# Reading a nanobody interface with CdiIo1

Our target is CdiIo1, a bacterial protein from Pseudomonadota. Its site is a face of β-strands bordered by loops, where aromatic side chains lie among charged ones.

Target sequence: MFDFEDEKPICLELCCLDRSNSPPAVIVKNPVWESISEGIRKVYKFGGFVRLSVNEPQSSLVRELSMDSLPGRFKLAVLTSSPNPKEEYLEWWESGGSHFRGGVRFGDDEFDSRAVCADISIAEAVFKELYETGGLDVGLAQMRSPWNPKL

Starting nanobody: QLQLQESGPGLVKPSETLSLTCTVSGGLFWLSSIYWGWIRQPPGKGLEWIGDILVNGRTRYNPSLENRVTISVDTSKNQFSLKLSSVTAADTAVYYCAKGNIYEDGGLLLGVRGQGTLVTVSS

Predicted structure:
Amino acid sequence: MFDFEDEKPICLELCCLDRSNSPPAVIVKNPVWESISEGIRKVYKFGGFVRLSVNEPQSSLVRELSMDSLPGRFKLAVLTSSPNPKEEYLEWWESGGSHFRGGVRFGDDEFDSRAVCADISIAEAVFKELYETGGLDVGLAQMRSPWNPKL
Amino acid sequence: QLQLQESGPGLVKPSETLSLTCTVSGGLFWLSSIYWGWIRQPPGKGLEWIGDILVNGRTRYNPSLENRVTISVDTSKNQFSLKLSSVTAADTAVYYCAKGNIYEDGGLLLGVRGQGTLVTVSS
Repeated sequence: MFDFEDEKPICLELCCLDRSNSPPAVIVKNPVWESISEGIRKVYKFGGFVRLSVNEPQSSLVRELSMDSLPGRFKLAVLTSSPNPKEEYLEWWESGGSHFRGGVRFGDDEFDSRAVCADISIAEAVFKELYETGGLDVGLAQMRSPWNPKL
Repeated sequence: QLQLQESGPGLVKPSETLSLTCTVSGGLFWLSSIYWGWIRQPPGKGLEWIGDILVNGRTRYNPSLENRVTISVDTSKNQFSLKLSSVTAADTAVYYCAKGNIYEDGGLLLGVRGQGTLVTVSS
């Protein structure tokens, strides 16, 4: 684990698009938690995306946490600075030894239902960890590489 | 309904850069788990995967082309683009933009694609 808290403040950037109207994405540098939480609630209700990027420190493993949402369901993903290409992009997956239960439609797309979440509190907890610490430890335990198709 | 439309010059001189844009409409372009890609078909030949990109900027390129290829994305315009440098007559092909799913193996994009645009490399 890198020790990023030694020297630098954590600088974050929120990028949020709420599909209840069609404005450009809203960008907020160094957001307060309430802005992030409001974005999560809006996209969970209406669809859209929330992205929280780590601008500082550059040494942080987590570069960006994203929530891609339709009303009532969403996917979480993390972009990392890992030099391993199979670990550069990770996505949330439901815990436990879940068996394949079929796909879930996401617009014109279909995804494994185990990679689609309906529990907004999971999104809030992962975003709050990134907000408070500038990284993910507990949040990454639920993330898997999509390049390992037999998990 | 999801639609992809290629645009760009149909004629490019040898040694110059081929530049194409794909505009995506009617779908969820912003999804972070969807690869947006470029494929081509030279006259009388099969399809060749060029590369693809996630909207977060992560790219994958065909190793035979990677030194000449740049793919980029502009989520504010629902567009992604291809630049292929140092073109020769061998780069003459119909170029397609296409949508793939991150759960698919490797670099063949079998989903929805555009109508295609012929690019001819000629003096």

All structures and effects here come from computation, and none from experiment. Residues are numbered sequentially along each chain, without an antibody numbering scheme. Each design is made from the best so far, called the reference, and compared with it.

## 1. S33T

Is S33T likely to harm binding? Yes, the predicted harm is large. The binder's Ser33, in CDR1, rests against target Tyr89. Threonine keeps the hydroxyl and adds only a methyl group, yet the nanobody can no longer be placed reliably on the target. A branch so near the backbone may be hard to accommodate.

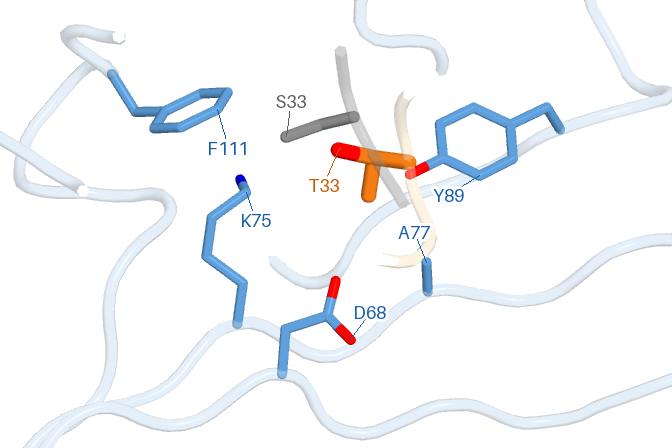
S33T near target Asp68, Lys75, Tyr89 and Phe111, with the old side chain gray, the new one orange and target residues blue. Each close-up shows one of several predicted models, with close polar atoms joined by dashes; the discussion ignores those that don't recur across predictions.

## 2. S32R/R58G/N101F

Does S32R/R58G/N101F weaken or strengthen the grip? It greatly weakens the predicted grip. In the reference, binder Ser32 hydrogen-bonds to target Ser66 and Asp68, binder Arg58 forms a salt bridge with target Glu88, and binder Asn101 bonds to the backbone of target Glu110. Replacing these polar side chains leaves no trustworthy pose, and we cannot tell which loss matters most.

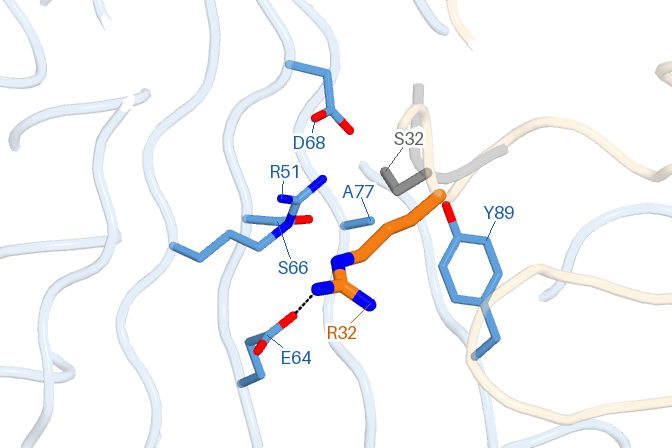
S32R near target Arg51, Ser66, Asp68 and Tyr89.

## 3. L31A/I102V

Suppose I claim that L31A/I102V makes a better binder: do you agree? You should disagree, as it is predicted to bind far worse. Leu31 in CDR1 nestles against target Asp68, Phe106 and Phe111, while Ile102 in CDR3 meets target Tyr89 and Pro146. Both changes remove nonpolar surface, which plausibly loosens the fit, though the model is too uncertain to show how.

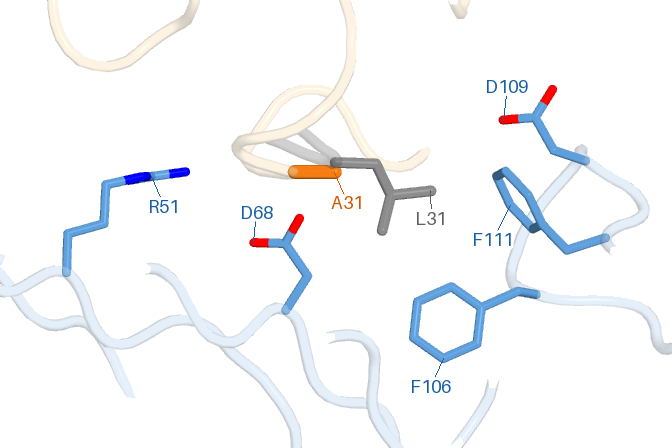
L31A near target Asp68, Phe106 and Phe111.

## 4. W30Y

Does W30Y raise, lower or preserve binding? It sharply lowers predicted binding. Trp30 in CDR1 lies against target Gly48, Phe49 and Asp68, and its backbone hydrogen-bonds to target Arg51. With tyrosine, no convincing complex emerges. This patch may need the broad double ring of tryptophan.

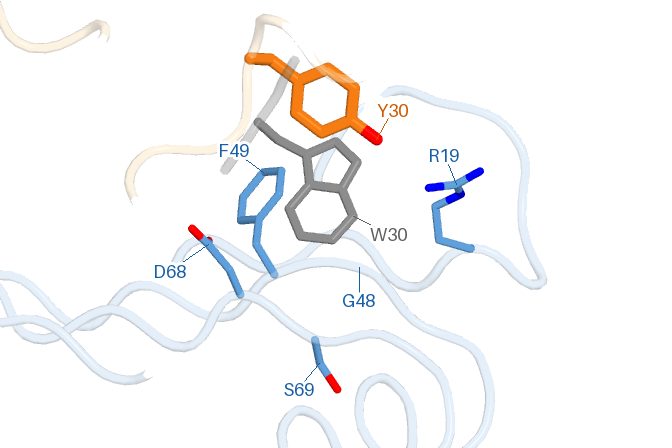
W30Y near target Gly48, Phe49 and Asp68.

## 5. L31R

Is L31R likely to be harmful? Yes, it is predicted to be very harmful. The binder's Leu31 touches target Asp68, so a positive charge might look attractive, but it also touches the rings of target Phe106 and Phe111. Arginine yields no dependable pose, perhaps because a long, charged side chain suits those rings poorly.

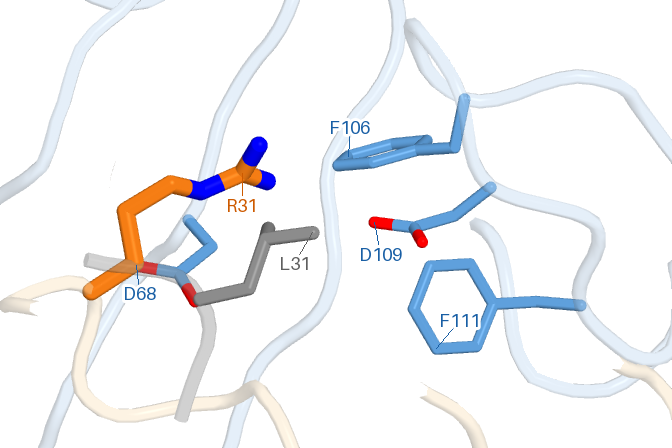
L31R near target Asp68, Phe106, Asp109 and Phe111.

## 6. L28T/Y103V

Can you tell me whether L28T/Y103V loosens or tightens the hold? It is predicted to loosen it. Leu28 in CDR1 contacts target Leu70 and Gly107, and Tyr103 in CDR3 leans on target Phe111. The shorter replacements could give up packing at either place, but the variant's placement is too doubtful to say.

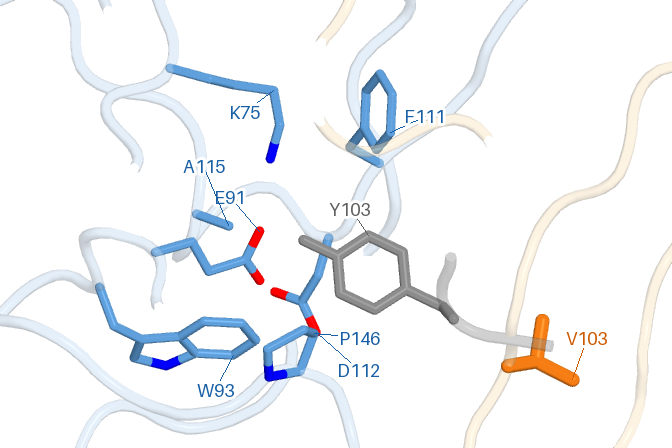
Y103V near target Lys75, Glu91 and Phe111, with the variant laid onto the reference pose.

## 7. L31H/Y103N

Would you agree that L31H/Y103N beats the reference? The prediction disagrees: it binds far worse. The binder's Leu31 and Tyr103 both touch target Phe111. More polar replacements probably make poorer neighbors for that ring, although we have no reliable structure in which to check.

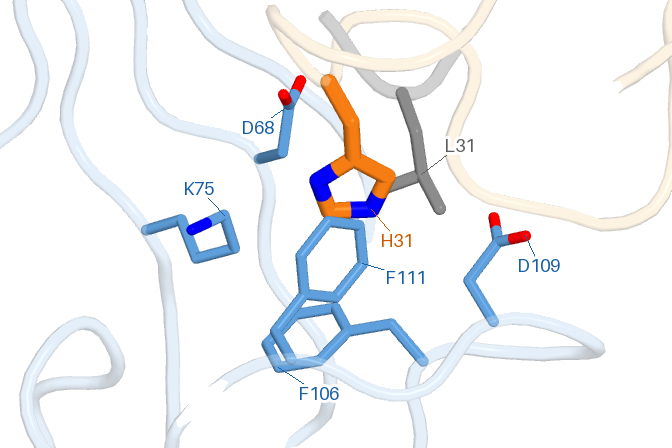
L31H near target Asp68, Phe106 and Phe111.

## 8. L31Y/S33R/Y35R

Does binding rise, fall or hold with L31Y/S33R/Y35R? It is predicted to fall, and the nanobody shifts position. In CDR1, Tyr31 keeps leucine's partners and adds target Lys75. Binder Arg35 forms a salt bridge with target Glu88, where tyrosine only grazed target Trp147.

Binder Arg33 still touches target Tyr89, reaches Phe111 and pairs with Glu91, but it also sits near the positive charge of target Lys75. That repulsion or the shift may outweigh the new salt bridges. The starting design remains our reference.

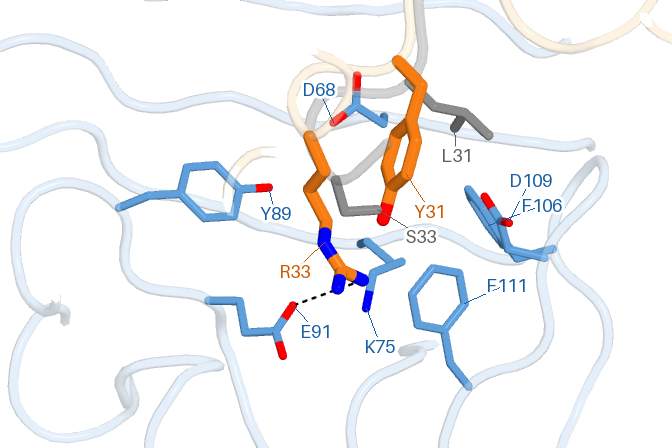
L31Y and S33R near target Lys75, Tyr89, Glu91 and Phe111.

## 9. D105P

Is D105P likely to hurt binding? No, it is predicted to help. Neither aspartate nor proline at this CDR3 position makes a steady target contact here. Elsewhere, binder Leu31 gains contact with target Asp109, and binder Ile102 with target Trp147. Proline restricts the backbone and may steady the loop, though the contacts alone do not establish a cause. We carry D105P forward.

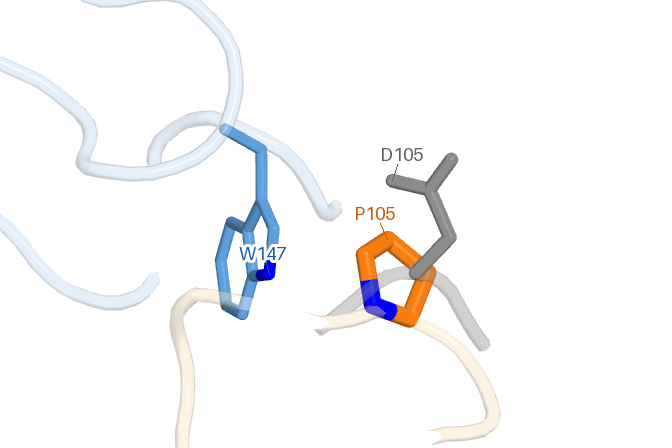
D105P near target Trp147, with the old binder laid onto the new pose.

## 10. L54R/K99R/I102V

Does L54R/K99R/I102V weaken or strengthen the grip? It strengthens the modelled grip. In CDR2, Leu54 hardly reached target Tyr89, whereas Arg54 lies against target Leu79. In CDR3, Arg99 keeps lysine's salt bridge to target Asp109, and Val102 retains target Tyr89 and Pro146 while letting go of Trp147.

Hydrogen bonds also appear from the binder's Gly27 backbone, Ser32 and Asn56 to target Asp108, Ser66 and Glu64, respectively, while binder Ile34 loses target Asp109. The gain may reflect a better overall fit, and no single change can take the credit. This becomes the reference.

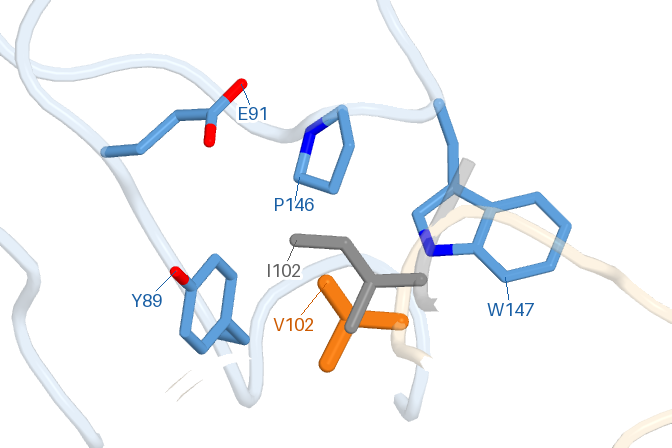
I102V near target Tyr89, Pro146 and Trp147.

## 11. L31W

The claim is that L31W makes a better binder: agree or disagree? Disagree, for it is expected to bind much worse. Tryptophan keeps leucine's contacts with target Asp68 and Phe106 but loses Asp109 and Phe111. The backbones of binder Leu2 and Gly27 also lose their bonds to target Asp108, and binder Leu28 leaves target Phe106. The bulky ring seems to unsettle its neighbors.

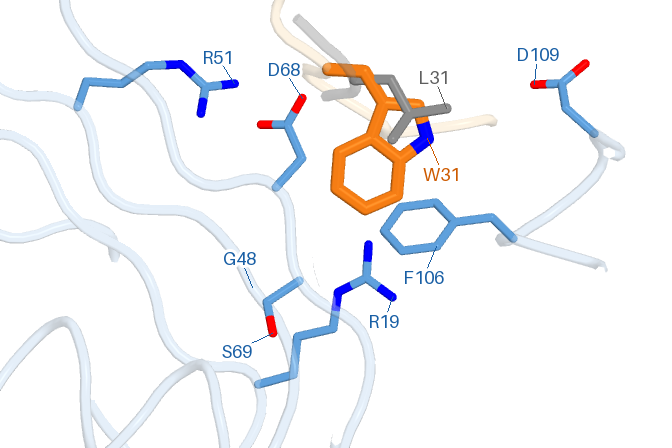
L31W near target Asp68, Phe106 and Asp109.

## 12. W30Y/S32N

Will W30Y/S32N raise, lower or preserve binding? It lowers computed binding greatly. Binder Tyr30 keeps most of tryptophan's partners and bonds to the backbone of target Ser69, but no longer touches target Asp68. Binder Asn32 still bonds to target Ser66 and, through its backbone, to Asp68, yet loses serine's side-chain bond to that aspartate. Both changes thus take something from target Asp68, which may explain the cost.

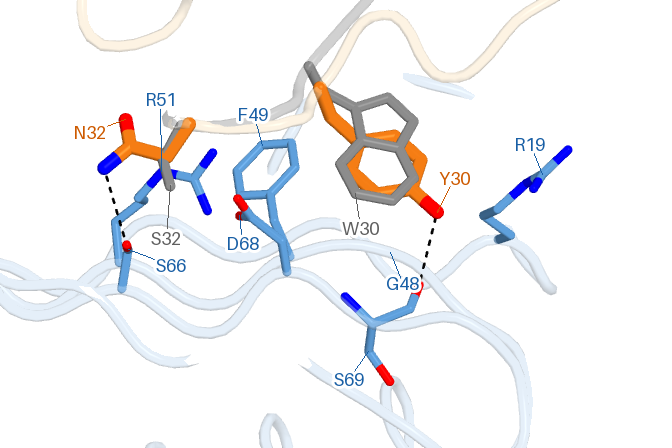
W30Y and S32N near target Phe49, Ser66, Asp68 and Ser69.

## 13. R54Y/Y103V

Is R54Y/Y103V likely to damage binding? Yes, the prediction is for weaker binding. Binder Tyr54 only brushes target Leu79, where arginine was well seated. Binder Val103 still meets target Phe111 and Pro146 but cannot make tyrosine's hydrogen bonds to target Lys75 and Glu91. Binder Glu104 also comes near target Asp109, another negative charge. Either change could be responsible.

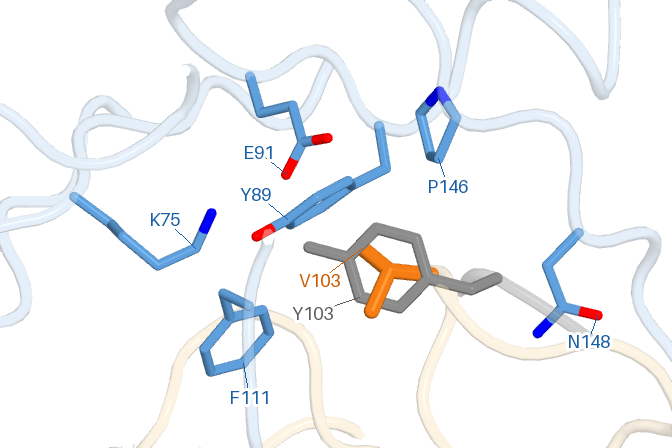
Y103V near target Lys75, Glu91, Phe111 and Pro146.

## 14. L31V/R99Q

Would you say L31V/R99Q loosens or tightens the hold? It loosens the predicted hold severely. Valine shortens binder Leu31, which touches target Asp68, Phe106, Asp109 and Phe111, and neutral glutamine cannot replace the salt bridge from binder Arg99 to target Asp109. Both are plausible costs, but no credible pose remains to inspect.

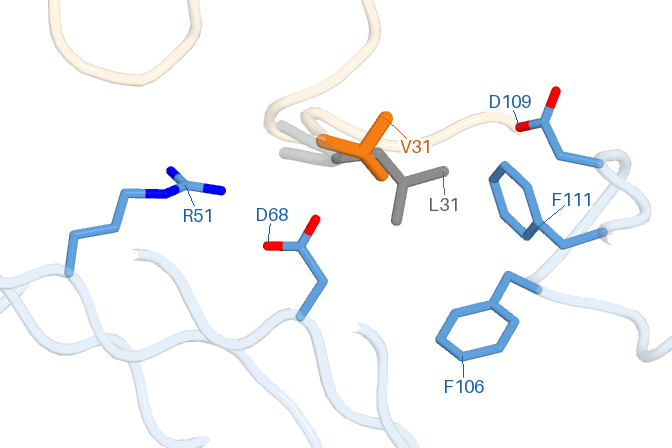
L31V near target Asp68, Phe106 and Phe111, with the variant laid onto the reference pose.

## 15. Y103F

If I say Y103F improves on the reference, do you agree? Disagree, because it is predicted to bind far worse. Without its hydroxyl, binder residue 103 loses the hydrogen bonds to target Lys75 and Glu91. The ring also leaves target Phe111 and meets Tyr89 and Leu90. The hydroxyl probably both bonds and positions the ring. The design with valine here kept target Phe111 and suffered less, so the missing bonds may be only part of the cost.

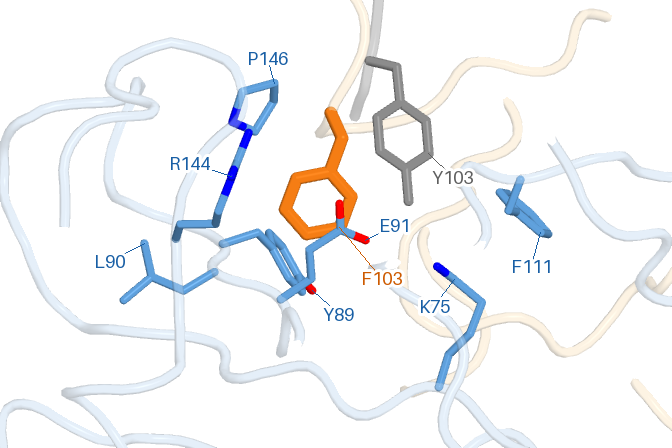
Y103F near target Lys75, Tyr89, Glu91 and Phe111.

## 16. G27R/S33I/R99K

Does G27R/S33I/R99K raise, lower or preserve affinity? It lowers predicted affinity steeply. In CDR1, Arg27 gives up glycine's backbone bond to target Asp108 and approaches the like charge of target Arg105. Binder Ile33 meets target Lys75 and Phe111 in place of Tyr89, while binder Lys99 keeps the bridge to target Asp109.

The nanobody shifts, gaining CDR2 contacts but parting its Trp30 from target Arg51 and Asp68. Isoleucine branches as threonine does, which recalls S33T, though the repulsion could matter as much.

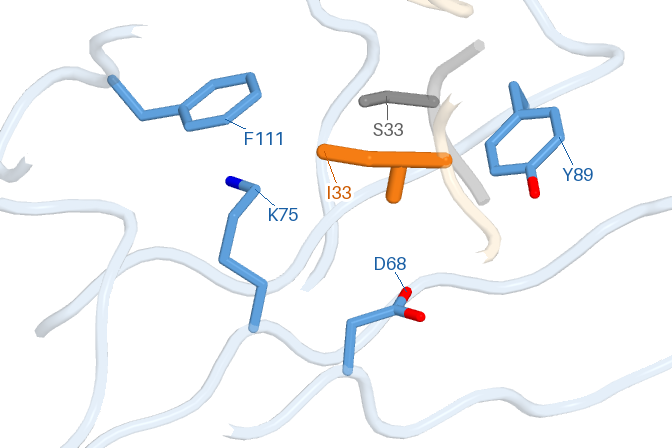
S33I near target Asp68, Lys75, Tyr89 and Phe111.

## 17. V55T/R99K

Is V55T/R99K likely to be harmful? No, it is predicted to be beneficial. Val55 in CDR2 scarcely touches target Arg51, whereas threonine, similar in shape but bearing a hydroxyl, hydrogen-bonds to it. Binder Lys99 maintains the salt bridge with target Asp109, and binder Gly27 loses its bond to target Asp108. The new hydrogen bond is a reasonable explanation, but neither change is tested alone. Both pass into the reference.

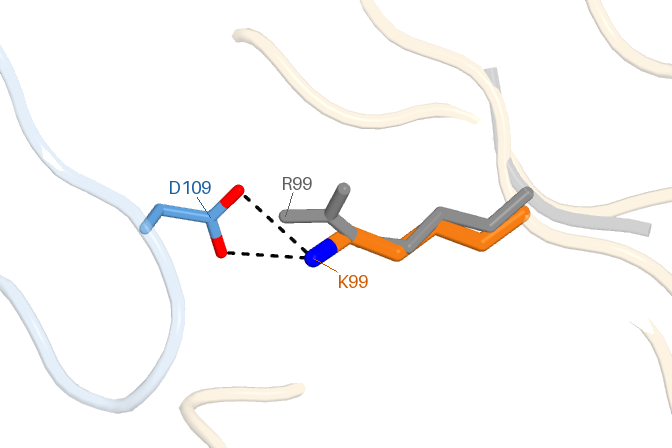
R99K beside target Asp109.

## 18. L31A

Does L31A weaken or strengthen the grip? It weakens the predicted grip. Alanine loses leucine's contacts with target Phe106, Asp109 and Phe111, and only skims Arg51 and Asp68. Binder Leu28 picks up target Leu70 and binder Ser32 bonds to target Tyr89, apparently without making up for the lost packing. We keep leucine.

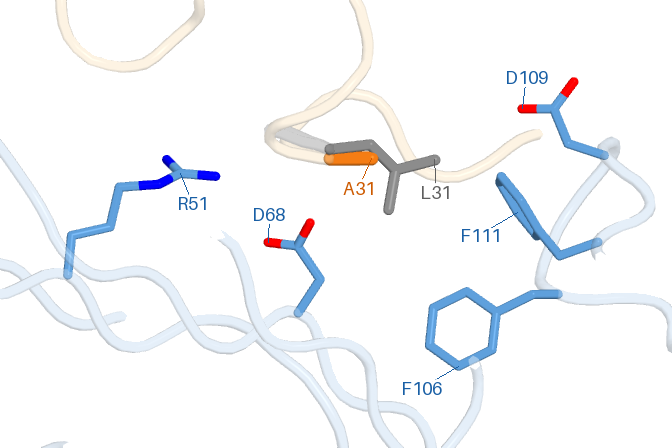
L31A near target Asp68, Phe106, Asp109 and Phe111.

## What does this target want from a binder?

The best overall is design 17, which carries L54R/V55T/I102V/D105P. It is predicted to bind far better than the start, with a confidently modelled interface.

Final sequence: QLQLQESGPGLVKPSETLSLTCTVSGGLFWLSSIYWGWIRQPPGKGLEWIGDIRTNGRTRYNPSLENRVTISVDTSKNQFSLKLSSVTAADTAVYYCAKGNVYEPGGLLLGVRGQGTLVTVSS

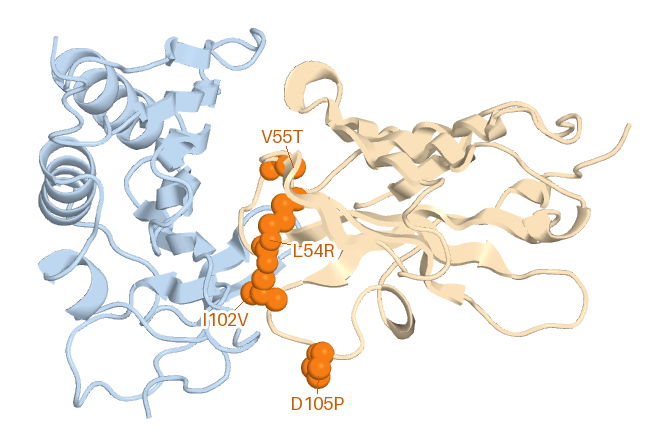
The whole final complex, with the target pale blue, the binder pale orange and side chains that differ from the start as orange spheres.

The predictions favor a closely fitted CDR1. That means a broad Trp30 against target Gly48, Phe49 and Asp68, and a medium-sized, nonpolar Leu31 against target Phe106 and Phe111. They also favor small serines alongside, with binder Ser32 bonding to target Ser66 and Asp68 and binder Ser33 resting on target Tyr89.

In CDR3, they favor Tyr103, with its ring on target Phe111 and its hydroxyl toward Glu91, along with a positive residue at binder position 99 for target Asp109. Proline is preferred at binder position 105 and touches target Trp147 in the final model. In CDR2, Arg54, Thr55, Asn56 and Arg58 meet target Leu79, Arg51, Glu64 and Glu88, respectively, although their separate contributions are untested.

The predictions argue against shrinking, enlarging or charging the binder's Leu31, against branching at its position 33, and against treating aromatic residues as interchangeable at its positions 30 and 103. More tentatively, they also discourage placing a new charge beside a like charge on the target.